Client: The site's most distinctive residue is a loop phenylalanine that several binder side chains gather around. The target is a DUF1499 domain-containing protein from Endozoicomonas montiporae: MYFQSARSDKPFSHWLRLLSFTGLIFFTSHSIGQPSAKEQALLSCPDKPNCVSSLFTTGQHAINPLNLQGQSTVAIRTRLLNWLHKQPGATVVEEDKTVLKAEFRSRVFGFIDDLILIIEPDGRVDVSSASRTGYYDFGVNRKRVEALRASLHTTTDQ

The starting design is an 85-residue minibinder: MVREEFLKYFEKFIEELEKNYPDFLDFLIEKSRYEELTEEEMEEFLKKMRKFKKKNGYPEFDPEFVREFFAFLSMEKEKRKKKKQ

In silico complex, binder last:
């Protein structure tokens, strides 16, 4: 009969560490919410350099989604609408619980850029910003999304 | 700044380019599609634009302003085409 630290937690400790380590390995694959086919269509880009979208992870169209983890869909939607209502030339043209669409009209020639924001259940906001006309946008669409991102990170929980 | 103020500044910027850099203005008007400029040509344009805005007391460079200016140049290209006909 072996009582050598039978309350010796070494066997349990090793087993628990191995199980925890194995469990961590199995759970390092994150379950990332995928946009539906309808949402993917909204987030698509034409083959022109005047579109950025979080549907893409590499290339000229790629831009990171917004990350508002830990906030409710209602809170996120409110923050996005508040920002949109402060933007010169912006008009919210579609809004429901999880999808916002806004048009941005330029000051001189009335170029219209479409901003689409899709609030995912985990607090990620998928985004696209794209010009309707022209070819090169001089970075306007990317800068718009990054300005929104910056506004969301400089304000405490609104 | 209202639309008409932007148009006035585009006209004044073209006038300054015409006075001081006429060959560069002709180049821009003929090749005004932004995808046709090299990085060096775009940087040269941006240097002149920044100098003009600083001299005239207007805001710093803004991508929308540049996009709008190249749209204005496209209109100048069409005016020059009709004049030559």
């Amino acid at each position: 009969m072996y009582f050598q630290s039978a309350r010796s937690d070494k066997p349990f400790s090793h087993w628990l560490r191995l199980l925890s380590f194995t469990g961590l390995i199995f759970f390092t694959s994150h379950s990332i919410g995928q946009p539906s086919a309808k949402e993917q269509a909204l987030l698509s880009c034409p083959d022109k350099p005047n579109c950025v979208s979080s549907l893409f992870t590499t290339g000229q169209h790629a831009i990171n989604p917004l990350n508002l983890q830990g906030q409710s869909t209602v809170a996120i939607r409110t923050r996005l609408l508040n920002w949109l209502h402060k933007q010169p030339g912006a008009t919210v043209v579609e809004e429901d619980k999880t999808v916002l669409k806004a048009e941005f009209r330029s000051r001189v020639f009335g170029f219209i850029d479409d901003l689409i924001l899709i609030i995912e259940p985990d607090g990620r906001v998928d985004v696209s910003s794209a010009s309707r006309t022209g070819y090169y946008d001089f970075g306007v669409n990317r800068k718009r999304v990054e300005a929104l991102r910056a506004s969301l990170h400089t304000t405490t929980d609104q | 700044m209202v639309r008409e103020e932007f148009l006035k500044y585009f006209e004044k910027f073209i006038e300054e380019l015409e006075k001081n850099y006429p060959d560069f203005l002709d180049f821009l008007i003929e090749k005004s599609r932004y995808e046709e400029l090299t990085e060096e040509e775009m940087e040269e344009f941006l240097k002149k634009m920044r100098k003009f805005k600083k001299k005239n007391g207007y805001p710093e460079f803004d991508p929308e302003f540049v996009r709008e200016f190249f749209a204005f140049l496209s209109m100048e290209k069409e005016k020059r085409k009709k004049k030559k006909q």

Consultant: That is the target's Phe138, and another target loop presents Arg107, Val108 and Phe109. All structures here are predicted, and all outcomes come from scoring their interfaces, with nothing measured.

Client: What does the first trial, M75A, do to the binder?

Consultant: It is inferior to the start by the score. Binder Met75, in helix 4, rests against target Phe109, and alanine loses that contact, probably for lack of reach. The start remains the working design.

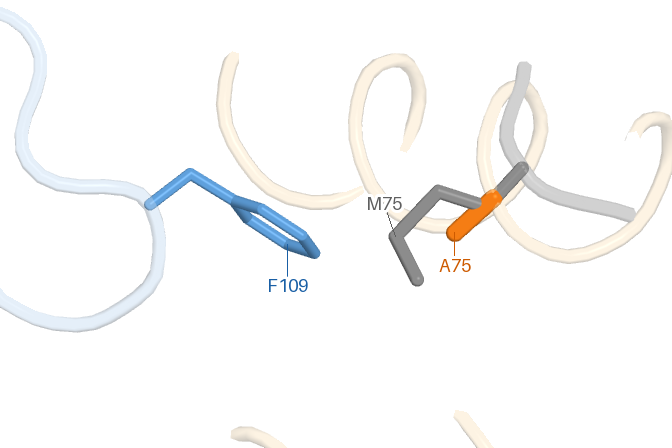
M75A beside target Phe109, with the old side chain gray, the new one orange and target residues blue. Dashes in these pictures mark polar contacts in a single prediction; some don't hold up in repeat predictions, and the text doesn't count them.

Client: And E68N with F70W?

Consultant: The score rates the pair inferior. Binder Glu68, in helix 4, hydrogen-bonds to target Ser106 and the backbone of Arg107, Val108 and Phe109. The shorter, neutral asparagine makes none of those bonds. Tryptophan keeps Phe70's contact with target Phe138 and adds Tyr136, but that may not offset the loss.

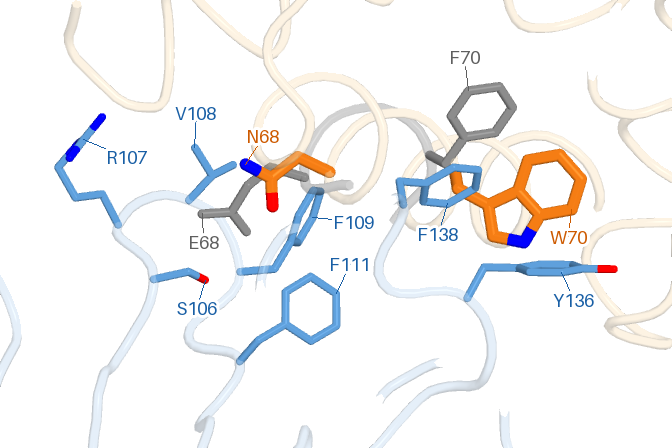
E68N and F70W with target Ser106 to Phe109, Tyr136 and Phe138.

Client: How about V2S with M42K?

Consultant: Superior by the score, so this becomes the working design. Binder Ser2 just grazes target Arg107, while Lys42 in helix 3 gives up methionine's contact with target Phe138. Binder Arg3 shifts its hydrogen bond from the target's Val108 backbone to Arg107's, which binder Glu64 now bonds too. That rearrangement may help, but neither substitution can be credited alone.

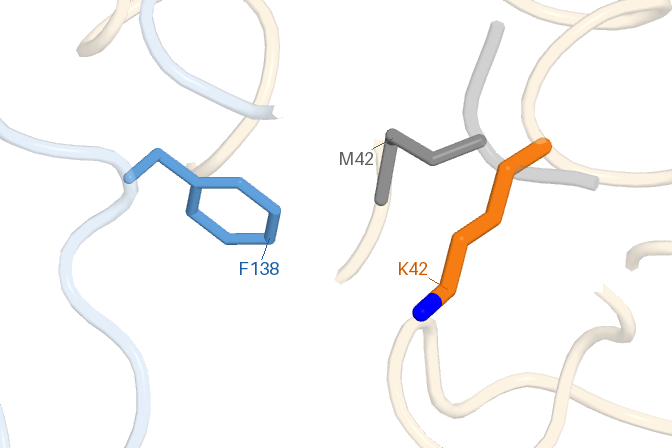
M42K near target Phe138.

Client: What happens with S2N and F6H?

Consultant: The result is inferior by the score. In helix 1, histidine keeps Phe6's contacts with target Arg107 and Val108 and adds a hydrogen bond to Arg107. However, binder Asn2 makes no lasting contact, and binder Met1 loses its backbone bond to Arg107. A more polar ring may also suit Val108 less well.

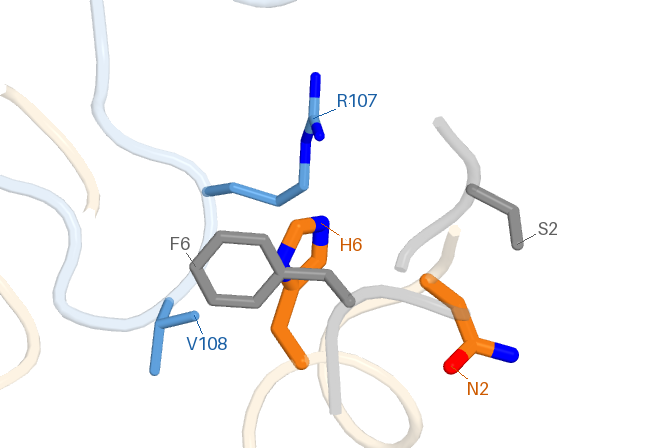
F6H and S2N by target Arg107 and Val108, with the old binder laid onto the new pose.

Client: L46V together with R67E?

Consultant: Far inferior by the score, with no reliable placement of the binder. Binder Leu46 had no stable target contact, but Arg67 in helix 4 formed a salt bridge with target Asp113, hydrogen-bonded to Ser131 and lay against Asp137, Phe138 and Val140. Glutamate would probably be repelled by those aspartates, though the valine could also disturb helix 3.

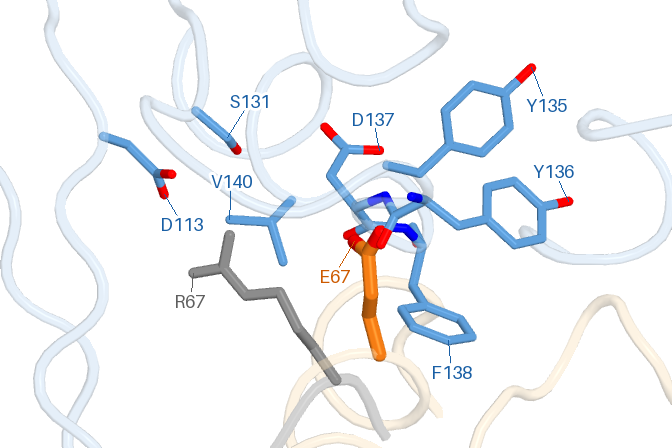
R67E laid onto the earlier pose, near target Asp113, Ser131, Asp137 and Phe138.

Client: Where do R3E and P63V leave things?

Consultant: Far inferior to the working design by the score. Binder Glu3 still touches target Arg107 but lacks arginine's hydrogen bond to its backbone. In helix 4, Pro63 met target Phe138, Gly139, Val140 and Lys143, whereas valine keeps only Phe138 and Val140. Either loss could matter.

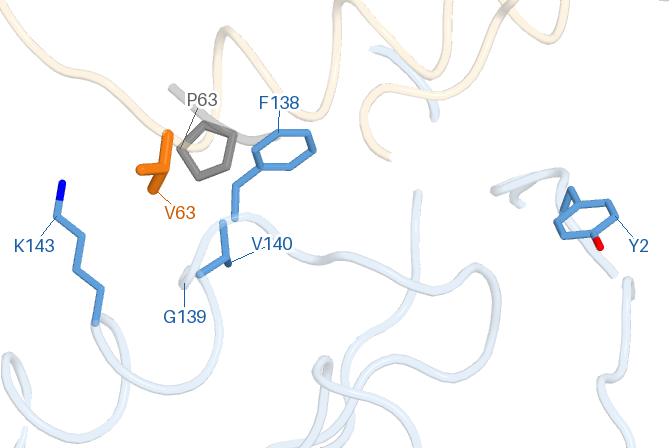
P63V among target Phe138, Gly139, Val140 and Lys143.

Client: What about E64Q alone?

Consultant: By the score, it is inferior. Binder Glu64, in helix 4, touches target Ser106 and holds Arg107 through a salt bridge and a backbone hydrogen bond. Glutamine trades all that for contact with target Val140. Since the two are similar in size, the negative charge seems to count.

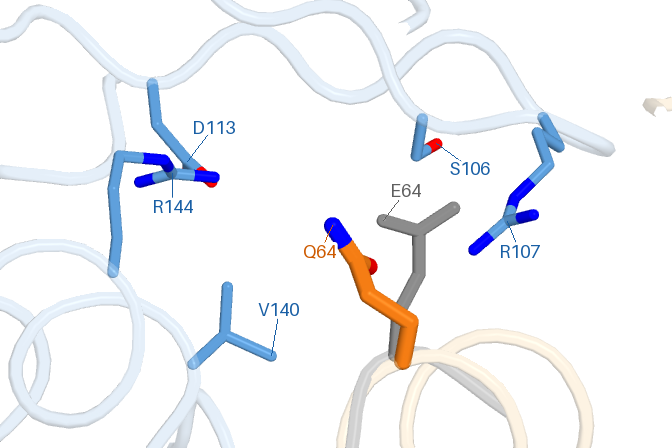
E64Q with target Ser106, Arg107 and Val140.

Client: And E60K with E64M?

Consultant: That trial is far inferior by the score and yields no trustworthy pose. Binder Glu60, in a loop, had no regular target contact. Methionine at 64 cannot form the salt bridge with target Arg107, a plausible cause, though the lysine may contribute.

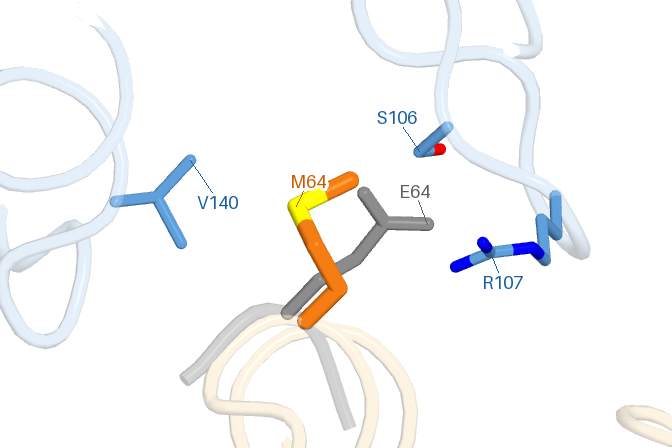
E64M with target Ser106, Arg107 and Val140.

Client: How does E60V fare?

Consultant: It comes out superior by the score and joins the working design. Neither glutamate nor valine at this binder loop position holds a contact with the target, so the contacts don't explain the gain.

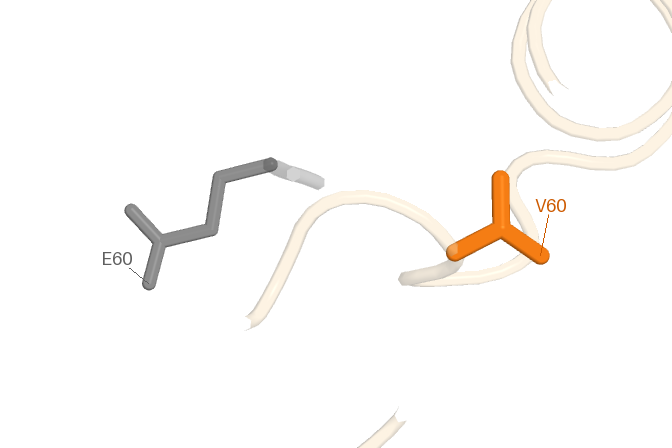
E60V, with the old binder laid onto the new pose and no target residue close enough to draw.

Client: What of E64K with F70H?

Consultant: The score finds it far inferior, and the binder sits differently. Lysine loses Glu64's bonds to target Arg107, perhaps through repulsion between positive charges. Histidine loses Phe70's contact with target Phe138. With the whole pose shifted, their effects can't be separated.

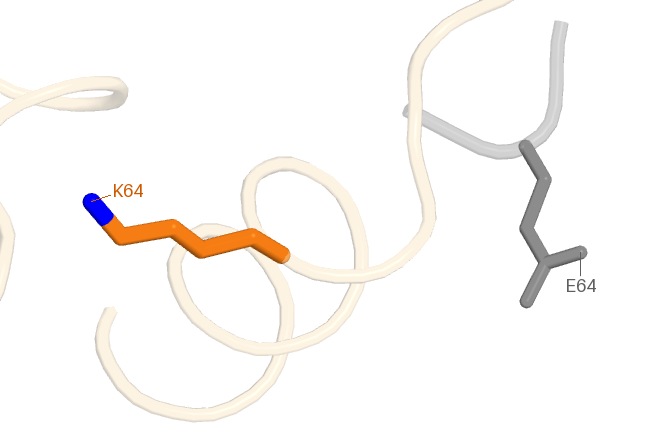
E64K, with the old binder laid onto the new pose and no target residue near enough to show.

Client: Suppose E68N comes with F72M?

Consultant: Then the design is far inferior by the score, and its position is uncertain. Binder Glu68's hydrogen bonds to the target's Ser106 to Phe109 stretch are at stake again, along with Phe72's contact with Phe109 from helix 4. Replacing both the carboxylate and the ring may leave too little to hold that loop.

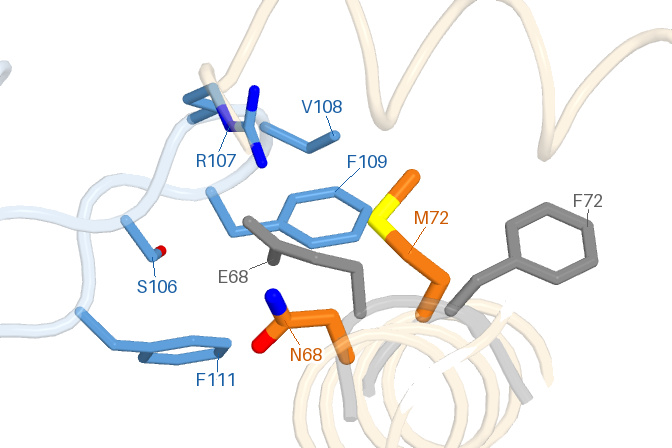
E68N and F72M laid onto the earlier pose, by target Ser106 to Phe109 and Phe111.

Client: And E68D with F70H?

Consultant: Far inferior by the score. Binder Asp68 still bonds to target Ser106 and the Val108 backbone, but misses the backbone of Arg107 and Phe109, suggesting that length matters as well as charge. Binder His70 stays against target Phe138, while binder Tyr34 loses it and binder Asp62 loses its salt bridge to target Arg107.

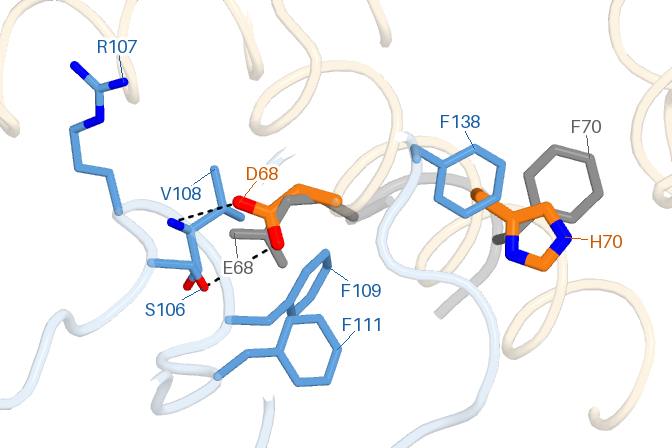
E68D and F70H with target Ser106 to Phe109 and Phe138.

Client: How do F6M and L7K do?

Consultant: Together they are far inferior by the score. Both helix 1 positions still touch target Val108, but methionine lacks Phe6's contact with Arg107, and binder Phe10 loses target Phe109. Binder Phe61 gains target Val140 and Lys143, evidently without compensating. Lysine's charge may be a poor match for nonpolar Val108.

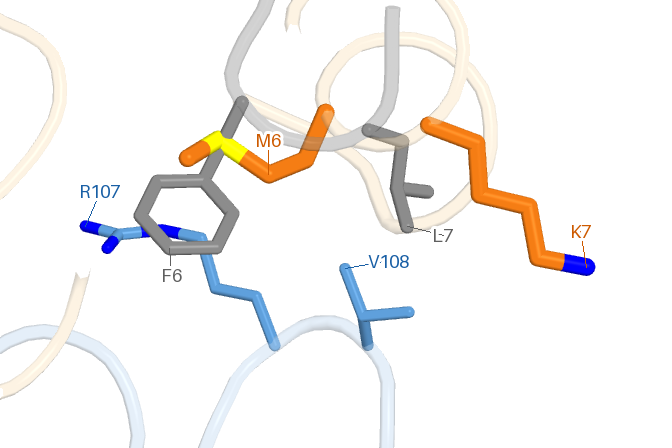
F6M and L7K against target Arg107 and Val108.

Client: F10V plus F70T?

Consultant: By the score this is far inferior, and no dependable pose emerges. Binder Phe10 in helix 1 covered target Val108 and Phe109, and Phe70 met target Phe138. Smaller side chains probably leave gaps at both hydrophobic patches.

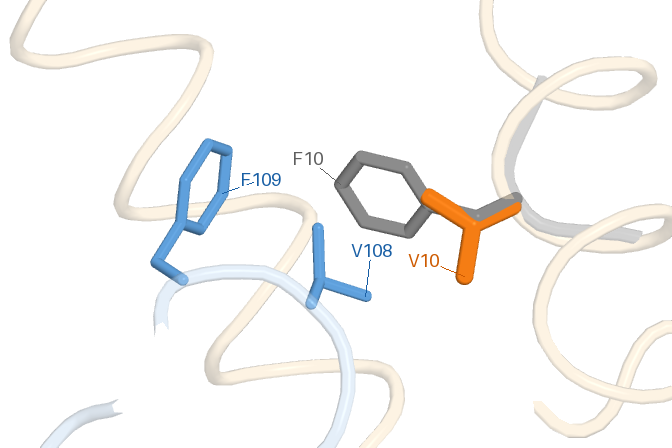
F10V laid onto the earlier pose, beside target Val108 and Phe109.

Client: What does Y34E do by itself?

Consultant: It makes the design far inferior by the score. From a binder loop, Tyr34 lies against target Tyr136 and Phe138. Glutamate holds neither, and binder Pro63 also loses Phe138. Those target rings seem to favor an aromatic partner over a charged one.

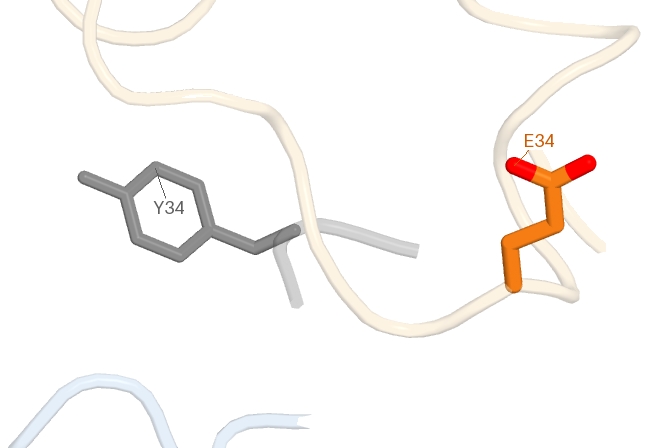
Y34E, with the old binder laid onto the new pose and no target residue within drawing range.

Client: And V66K with F72Y?

Consultant: The pair is superior by the score and is carried forward. In helix 4, Lys66 touches target Phe138 as valine did, and Tyr72 touches target Phe109 as phenylalanine did. Each can offer a nonpolar surface while turning a polar tip toward water, but the unchanged contacts don't reveal why the design improves or which substitution helps.

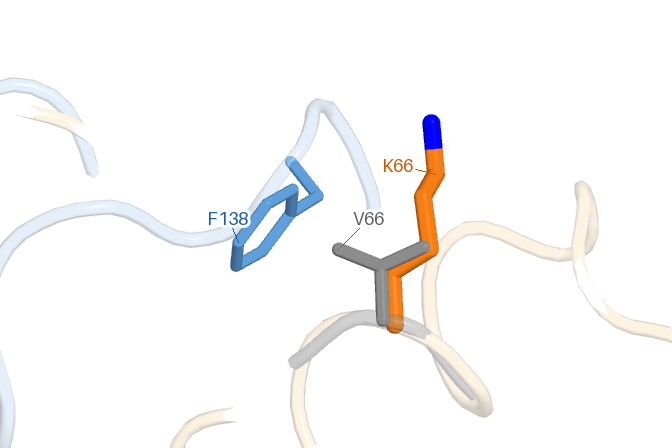
V66K beside target Phe138.

Client: What about R67Y with F70L?

Consultant: The score puts it far inferior, with no credible binding pose. Tyrosine cannot reproduce binder Arg67's salt bridge to target Asp113, and leucine removes the ring that met target Phe138. Either could be responsible.

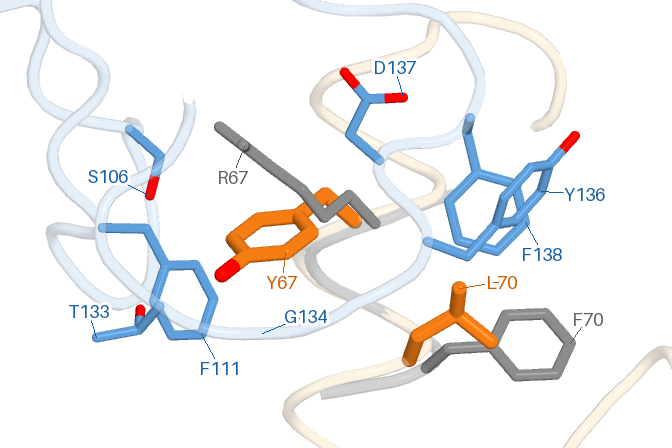
R67Y and F70L laid onto the earlier pose, near target Phe111, Tyr136, Asp137 and Phe138.

Client: Which design is best overall?

Consultant: The one carrying V2S, M42K, E60V, V66K and F72Y. It is far superior to the start by the score, and its interface is predicted with confidence: MSREEFLKYFEKFIEELEKNYPDFLDFLIEKSRYEELTEEEKEEFLKKMRKFKKKNGYPVFDPEFKREFFAYLSMEKEKRKKKKQ

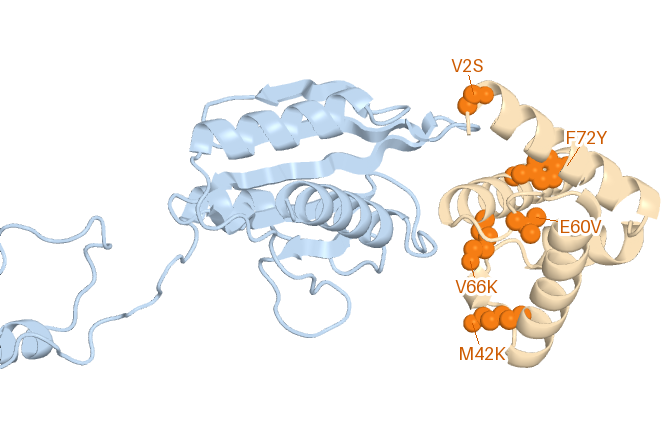
The final complex, with the target pale blue, the binder pale orange and side chains that differ from the start as orange spheres.

Client: So what does this target want from a binder?

Consultant: The predictions favor polar anchors on helix 4: binder Glu64 for target Arg107, Arg67 for target Asp113 and Ser131, and Glu68 for target Ser106 and the loop backbone after it.

Around these they favor broad nonpolar surfaces. Binder Phe6, Leu7 and Phe10 cover target Val108, while an aromatic ring at 72 and Met75 meet target Phe109. Binder Tyr34, Pro63 and Phe70 surround target Phe138, where Lys66 also fits.

Single substitutions argue against neutralizing Glu64, trimming Met75 to alanine or making Tyr34 acidic. Paired ones argue, less directly, against shortening Glu68, replacing Arg67 or Phe70, and shrinking the helix 1 rings.